# Reshaping a minibinder's interface with a maleylpyruvate isomerase domain protein

The surface covered by this 66-residue minibinder combined largely nonpolar helical side chains with loops offering exposed backbone and an acidic edge. It belonged to the target, a mycothiol-dependent maleylpyruvate isomerase metal-binding domain-containing protein.

Target sequence: MNEILPAMKEAAGRTTELVRALGDDRLGLPTPCSEYDVKALLNHMEWSVTLFESVAVGGPFVPPKPEYTGDFPERVERMLAVYERPEAWEGVSEAMGGLPRPVLADMALTDLVAHGWDLSRATGLGYEVDEETAAALLAFAERMAPTGRERGAFGAEVPVPADAPALDRFLGLIGRDPAWKP

Starting binder: MTKEELKDFLRQFASIARAATYVHINSHLAGITPVAYLARISGLSEEEVREVLKELYGDEWREYFA

Predicted starting complex, target first:
Amino acid sequence: MNEILPAMKEAAGRTTELVRALGDDRLGLPTPCSEYDVKALLNHMEWSVTLFESVAVGGPFVPPKPEYTGDFPERVERMLAVYERPEAWEGVSEAMGGLPRPVLADMALTDLVAHGWDLSRATGLGYEVDEETAAALLAFAERMAPTGRERGAFGAEVPVPADAPALDRFLGLIGRDPAWKP
Amino acid sequence: MTKEELKDFLRQFASIARAATYVHINSHLAGITPVAYLARISGLSEEEVREVLKELYGDEWREYFA
Repeated sequence: MNEILPAMKEAAGRTTELVRALGDDRLGLPTPCSEYDVKALLNHMEWSVTLFESVAVGGPFVPPKPEYTGDFPERVERMLAVYERPEAWEGVSEAMGGLPRPVLADMALTDLVAHGWDLSRATGLGYEVDEETAAALLAFAERMAPTGRERGAFGAEVPVPADAPALDRFLGLIGRDPAWKP
Repeated sequence: MTKEELKDFLRQFASIARAATYVHINSHLAGITPVAYLARISGLSEEEVREVLKELYGDEWREYFA
């Protein structure tokens, strides 16, 4: 569980770098999330980290945002600050039917990296995470894949070579195609 | 699922807010909207899902799931 927080900090930094590098001219591009262009994906990402920020410590539901505001970096930093608190790691989340809080944190990390990658593929900007972070994500996805597919949270597995980078194998397990192109 | 089966699934949550939290977190991972997520797990169309949400929660459903 203490390995999750360093990975979240790295992923947040990488995703923030990517978001800050975006120009307005890329907001209309399609993404691997078929229902979201880049602008809608960014709005979704801003809201997602705010929802995890609240839910991590038993806070209230945060309604979907009506539109993109461009403050993802500030929002993700607030989520990270909540995960510095011991109560974000202890016990179970009633909001998720008794899900252990470290598992909820893994879901937040998964969401952050998956959308960082979605944005990277949509825009052509680079996105990388450390080998240790990718390995941790892959290990989590391997443990949770049956449940994730049963709940509809992961798409159908996309086959990836066994010797592919850990990030690509992680993406395939959660239903993202590492070869996706606009 | 039928519409009534989807309502029963959603009724297991103590409130609209808890149902919305569960649906949003899972739809985040899947990279789709909450309505599309509910359509995926139920086999209903998105239009049918919206009808279920309105029937179950009234007009405020949009605040939570849209």

All structures and effects described here are computed predictions, plausible but untested by experiment.

Initially, the binder's second helix lay across target Trp47, Phe52, Phe61 and Met107. The following loop met target Glu35, and the third helix reached target Arg151 and Gly152. Each variant was made from the best binder so far, called the working design.

## The periphery and the second helix

Predicted affinity after Glu60→Asp was essentially unchanged. Neither acid made steady contact with the target from this binder loop, and the starting design was kept.

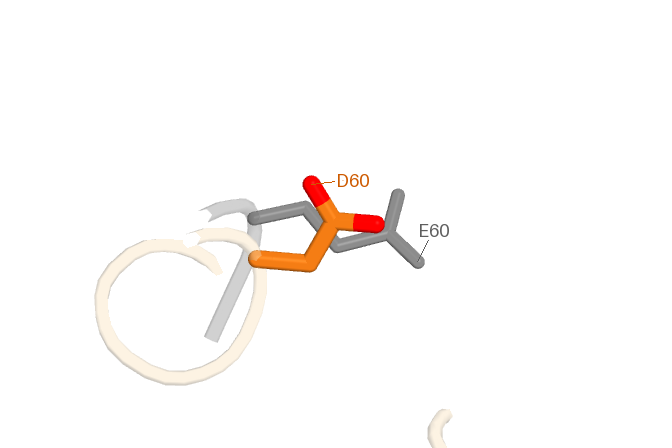
Glu60→Asp, with the old side chain gray and the new one orange; target residues, blue in other close-ups, are too distant to appear. Dashes in these pictures mark polar contacts in a single prediction; only those that persist from model to model count as bonds in the text.

With Asn26→Leu + Thr33→Ser introduced, modelled affinity rose. In the second helix, leucine rested against target Ala153 as asparagine had, perhaps suiting that methyl group better. In the loop, serine gave up threonine's packing against target Glu35 and Tyr36, but kept the hydrogen bond to the glutamate and added another through its backbone. Either could have been responsible, and both entered the working design.

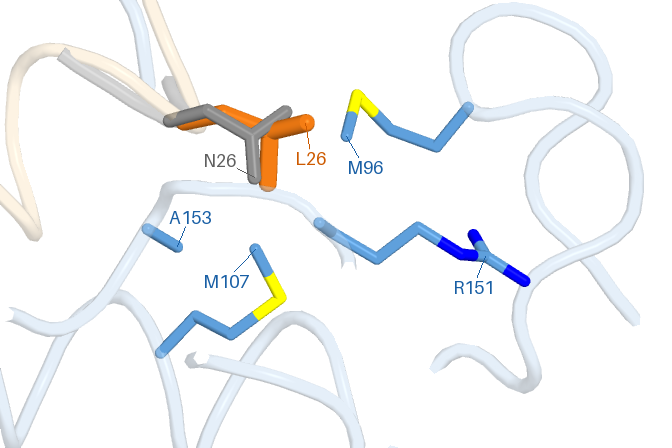
Asn26→Leu beside target Met96, Met107, Arg151 and Ala153.

The Leu26→Phe + Glu63→Asp variant's affinity was estimated to be lower than the working design's. Phenylalanine reached beyond target Ala153 to Met96, Met107 and Arg151, while binder position 63, in the fifth helix, still only grazed the surface. The ring may have crowded its site, though its effect was not isolated. Both were dropped.

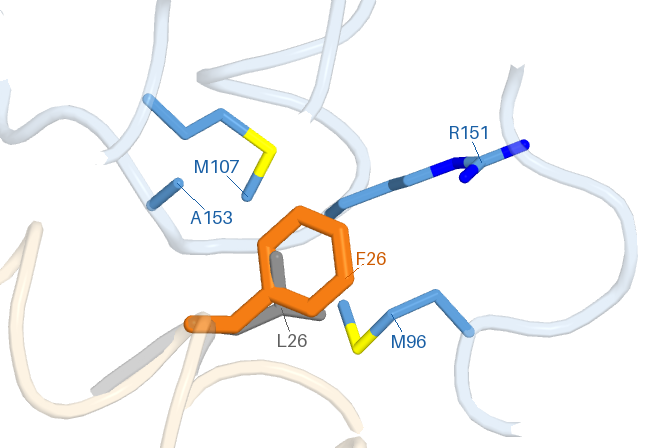
Leu26→Phe among target Met96, Met107, Arg151 and Ala153.

Glu63→Gln neither raised nor lowered expected affinity appreciably, and was not kept. Glutamine skimmed target Pro63 and Pro64 as glutamate had, along with Phe61, and binder Arg18 gained a salt bridge to target Glu94. Charge at position 63 seemed dispensable.

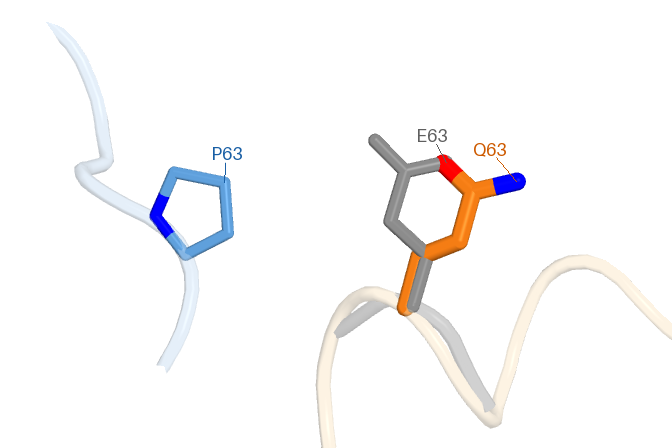
Glu63→Gln near target Pro63.

## The third helix and the target's loops

Computed affinity after Arg40→Phe was reduced. Arginine had lain against target Gly152 and hydrogen-bonded to its backbone, whereas phenylalanine preserved only the packing. A flexible, charged donor probably suited this exposed backbone better than a ring did, and arginine stayed.

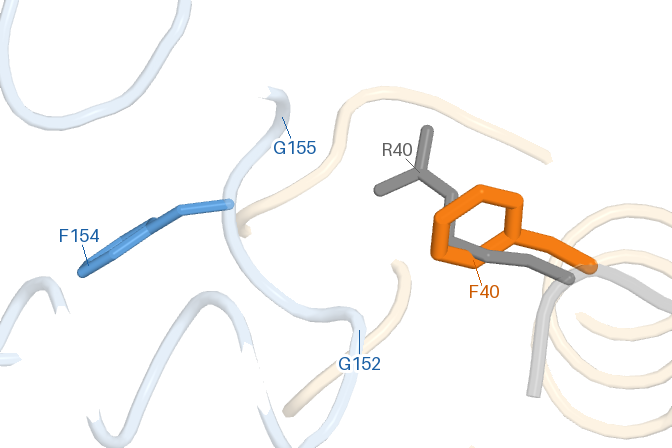
Arg40→Phe beside target Gly152, Phe154 and Gly155.

With Ala36→Lys in place, predicted affinity rose. Alanine had scarcely reached target Glu35, but lysine settled against it, while binder Arg18 lost contact with target Ala95. Extra reach and a positive charge near the acid plausibly helped, although no salt bridge was seen. Lys36 joined the working design.

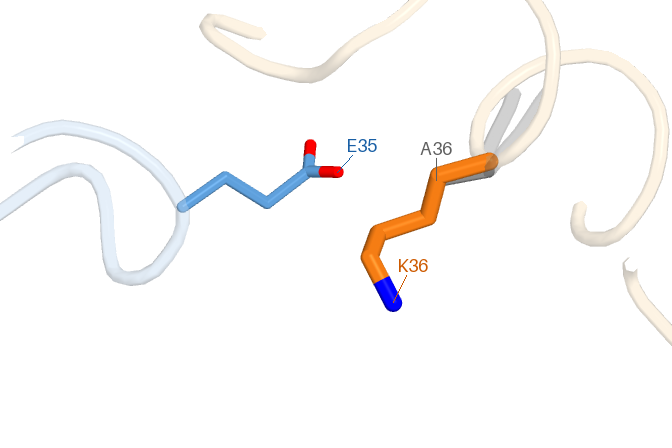
Ala36→Lys next to target Glu35.

## The second helix and its surroundings

The Ala17→Glu variant's affinity was estimated to be close to the working design's. Both side chains leaned on target Phe61 from the second helix, and binder Ile25 gained contact with target Val55. The longer acid was tolerated, but the variant was not adopted.

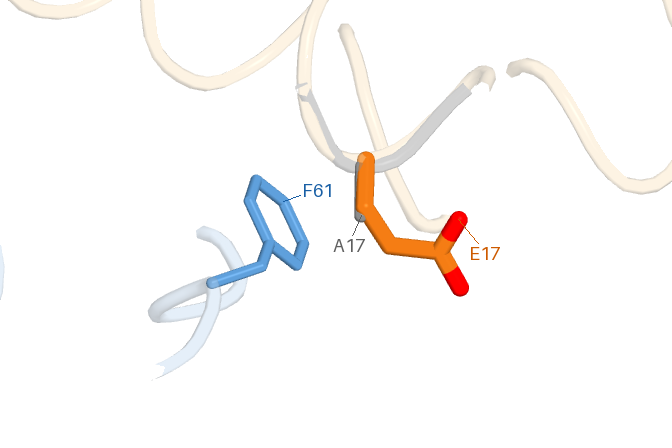
Ala17→Glu against target Phe61.

Ala17→Glu + Lys54→Arg left modelled affinity about level. Binder Glu17 again met target Phe61, while binder His24 lost touch with that ring. Position 54, in the binder's fourth helix, had no lasting target contact with either basic side chain. The working design stood.

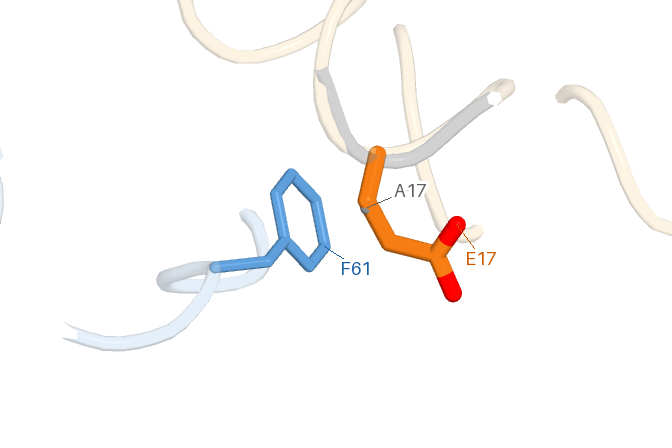
Ala17→Glu with target Phe61 alongside.

Expected affinity after Tyr22→Leu + Ile32→Leu was sharply reduced, and the pair was discarded. Binder Leu22 still met target Met96, while Leu32, in the binder's loop, brushed target Glu35 and Tyr36 but no longer His44. Binder Ile25 gained target Val55, but binder Leu26, Leu29 and Arg40 lost packing with target Met96, Asp111 and Gly152, respectively. These scattered losses suggested that the new shapes had shifted how the binder sat.

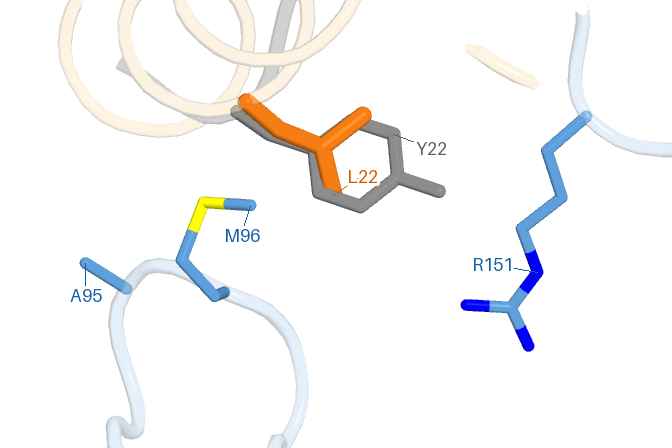
Tyr22→Leu near target Ala95, Met96 and Arg151.

## The fourth helix

With Arg50→Lys + Lys54→Arg introduced, computed affinity held steady. Both swaps preserved positive charge at positions that had no persistent target contact before or after. Neither was carried forward.

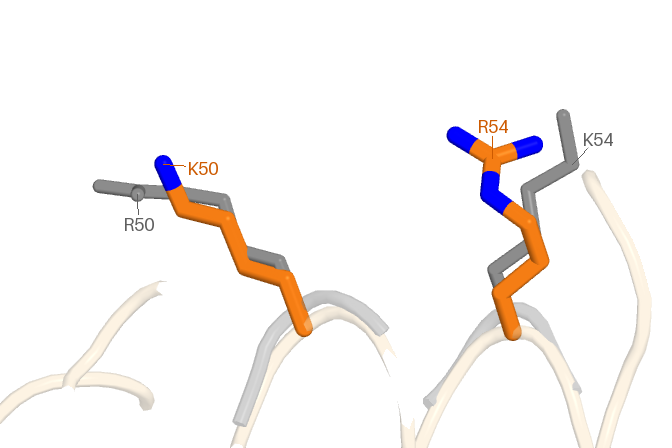
Arg50→Lys + Lys54→Arg, with no target residue near enough to draw.

## Across the second and third helices

The Leu26→Phe + Arg40→Tyr variant's affinity was estimated to be far below the working design's. Phenylalanine added target Met107 and Arg151 to leucine's contacts with target Met96 and Ala153. Tyrosine stayed against target Gly152 without arginine's hydrogen bond. This echoed the earlier variants with rings at these positions, though the cost could not be divided between them. Neither was retained.

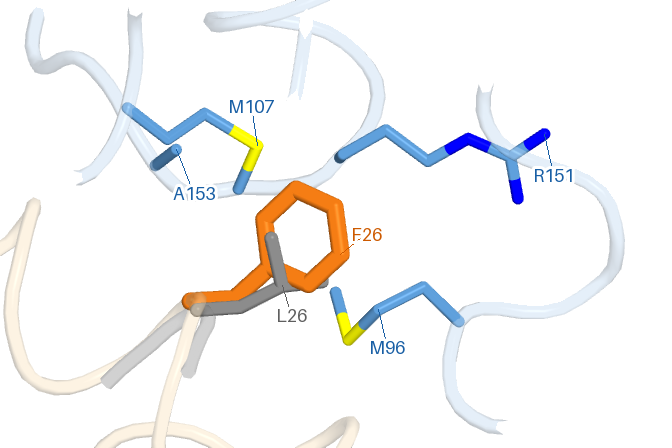
Leu26→Phe facing target Met96, Met107, Arg151 and Ala153.

Ala17→Glu + Ile32→Val neither raised nor lowered predicted affinity noticeably, so the working design remained. Target Phe61 stayed against binder position 17 but parted from binder His24. The smaller valine grazed target Glu35 and Tyr36 and no longer reached His44. Binder Arg40 also lost its packing and hydrogen bond with target Gly152, so that bond alone may not explain the preference for arginine.

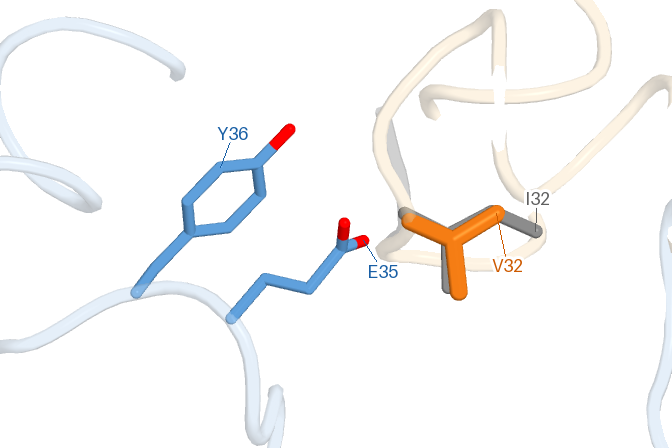
Ile32→Val beside target Glu35 and Tyr36.

Modelled affinity after Ile25→Phe + Lys36→Glu was greatly reduced. The binder could not be placed reliably, leaving its new contacts unknown. Isoleucine had nestled among target Leu51, Phe52 and Met96, where a ring might not fit, and lysine had adjoined target Glu35, which might repel another acid. Neither explanation was tested alone, and both substitutions were dropped.

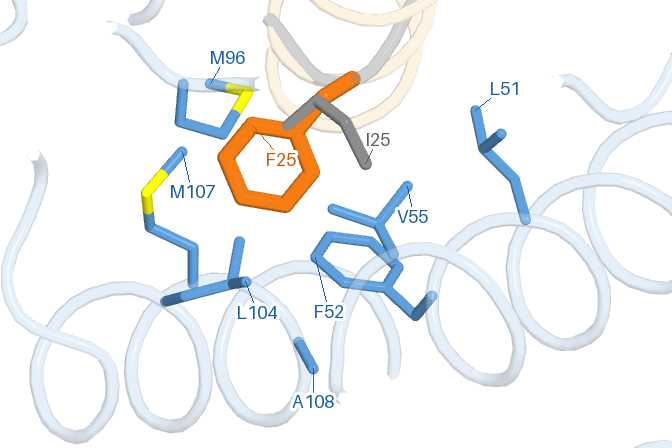
Ile25→Phe, overlaid on the earlier design's pose, among target Leu51, Phe52, Val55, Met96 and Met107.

## Along the second helix

With Ile16→Pro + Ala17→Glu introduced, expected affinity rose, and both entered the working design. Position 16 made no steady target contact in either form, and position 17 remained against target Phe61. Binder Ile25 gained target Val55, while binder His24 lost target Phe61. Because Ala17→Glu alone had been neutral, the gain pointed to proline, by itself or with glutamate. The contacts did not explain it, though proline's restricted backbone may have influenced the helix.

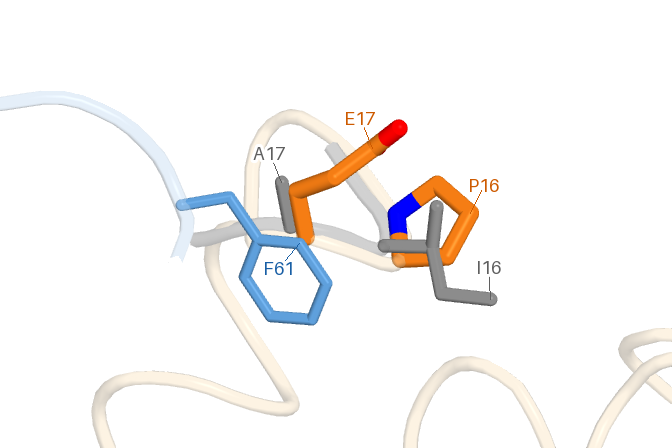
Ile16→Pro + Ala17→Glu near target Phe61.

The Tyr22→Asp + His28→Gln variant's affinity was estimated to be lower than the new working design's. Aspartate stayed against target Met96, hydrogen-bonded to its backbone and reached target Ala95. Glutamine kept histidine's contacts with target His44, Trp47 and Ser48 and its backbone bond to target His115, adding a hydrogen bond to the serine. Binder Arg18 met target Glu94, and binder Leu29 gained a backbone bond to target Arg176. However, binder positions 25 and 28 both lost target Leu51. The new polar bonds perhaps failed to compensate for the missing rings, and the pair was set aside.

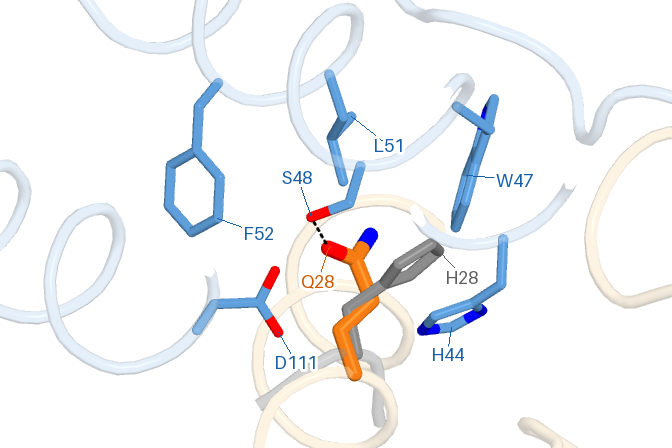
His28→Gln among target His44, Trp47, Ser48 and Leu51.

Relative to the working design, His24→Tyr lowered computed affinity. Histidine had rested on target Trp47. Tyrosine also reached target Leu51, Phe61 and Pro64, and binder His28 gained a hydrogen bond to target Ser48. These added contacts did not account for the decline, though the larger ring may have fitted awkwardly. Histidine stayed.

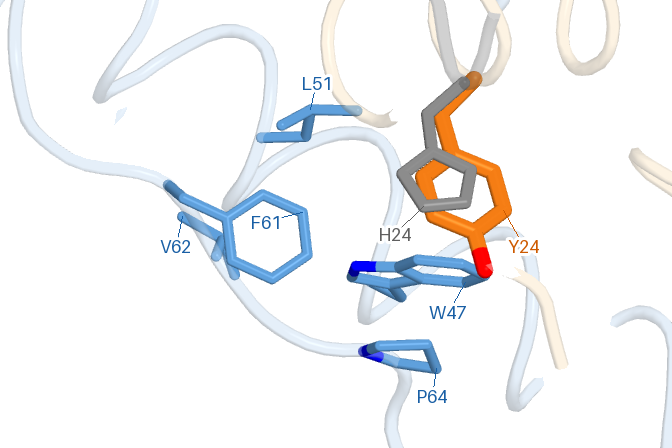
His24→Tyr beside target Trp47, Leu51, Phe61 and Pro64.

Predicted affinity after Thr21→Trp + His28→Ile was much reduced. Where threonine had made only glancing contact, tryptophan spread over target Leu51, Val55, Pro60, Phe61 and Ala95. Isoleucine kept target His44, Trp47 and Ser48, but lost Leu51 and the backbone bond to His115. Binder Tyr22 and Leu26 also parted from target Met96, and binder Ile25 from target Val55. Added bulk, altered branching or both may have displaced the helix, and neither substitution was kept.

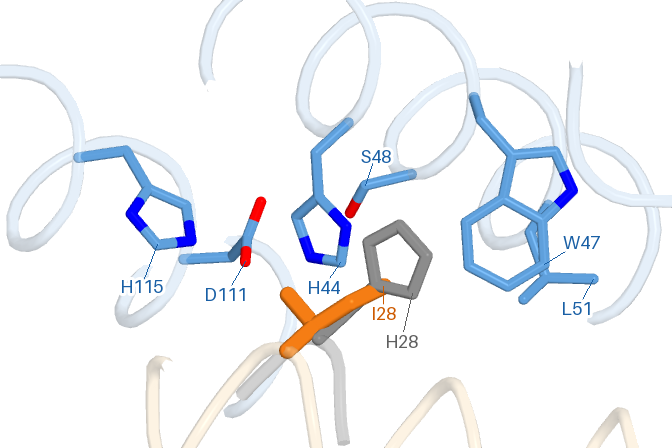
His28→Ile among target His44, Trp47, Ser48, Leu51 and His115.

## The whole interface

The best design carried Ile16→Pro + Ala17→Glu + Asn26→Leu + Thr33→Ser + Ala36→Lys. Its predicted affinity was far above that of the start, and its interface was modelled with confidence.

Final binder: MTKEELKDFLRQFASPERAATYVHILSHLAGISPVKYLARISGLSEEEVREVLKELYGDEWREYFA

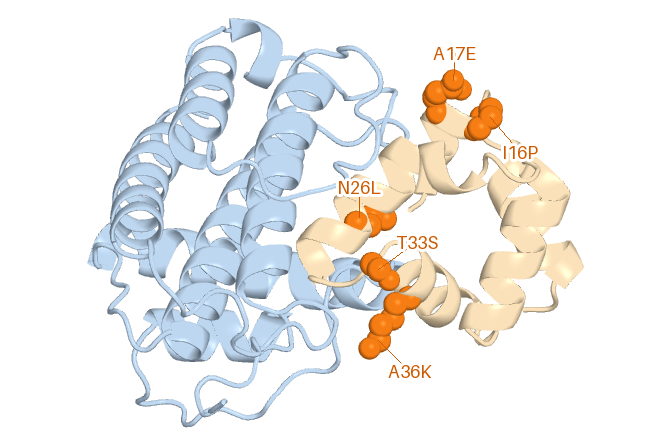
The final complex, with the target pale blue, the binder pale orange and side chains that differ from the start as orange spheres.

The predictions favored a second helix with moderately sized nonpolar side chains: binder Ile25 against target Leu51, Phe52 and Val55, binder Leu26 between target Met96 and Ala153, and the unvaried binder Leu29 against target Met107. They also favored keeping binder His24 and His28 beside target Trp47, and binder Tyr22 on target Met96, although of these three only His24 was varied alone.

Around that core, preferred designs offered target Glu35 a small hydrogen-bonding serine at binder position 33 and a positive lysine at 36. Binder Ala30, Tyr37 and Arg40 hydrogen-bonded to the target backbone from Arg151 to Ala153, and binder Pro16 appeared to help indirectly.

The predictions argued against rings at binder position 40 and tyrosine at 24. On the weaker evidence of paired substitutions, they also disfavored large aromatics at 21, 25 and 26, replacing the rings at 22 and 28, and an acid at 36. Conservative swaps away from the interface changed little, and extra contacts alone were no guarantee of higher predicted affinity.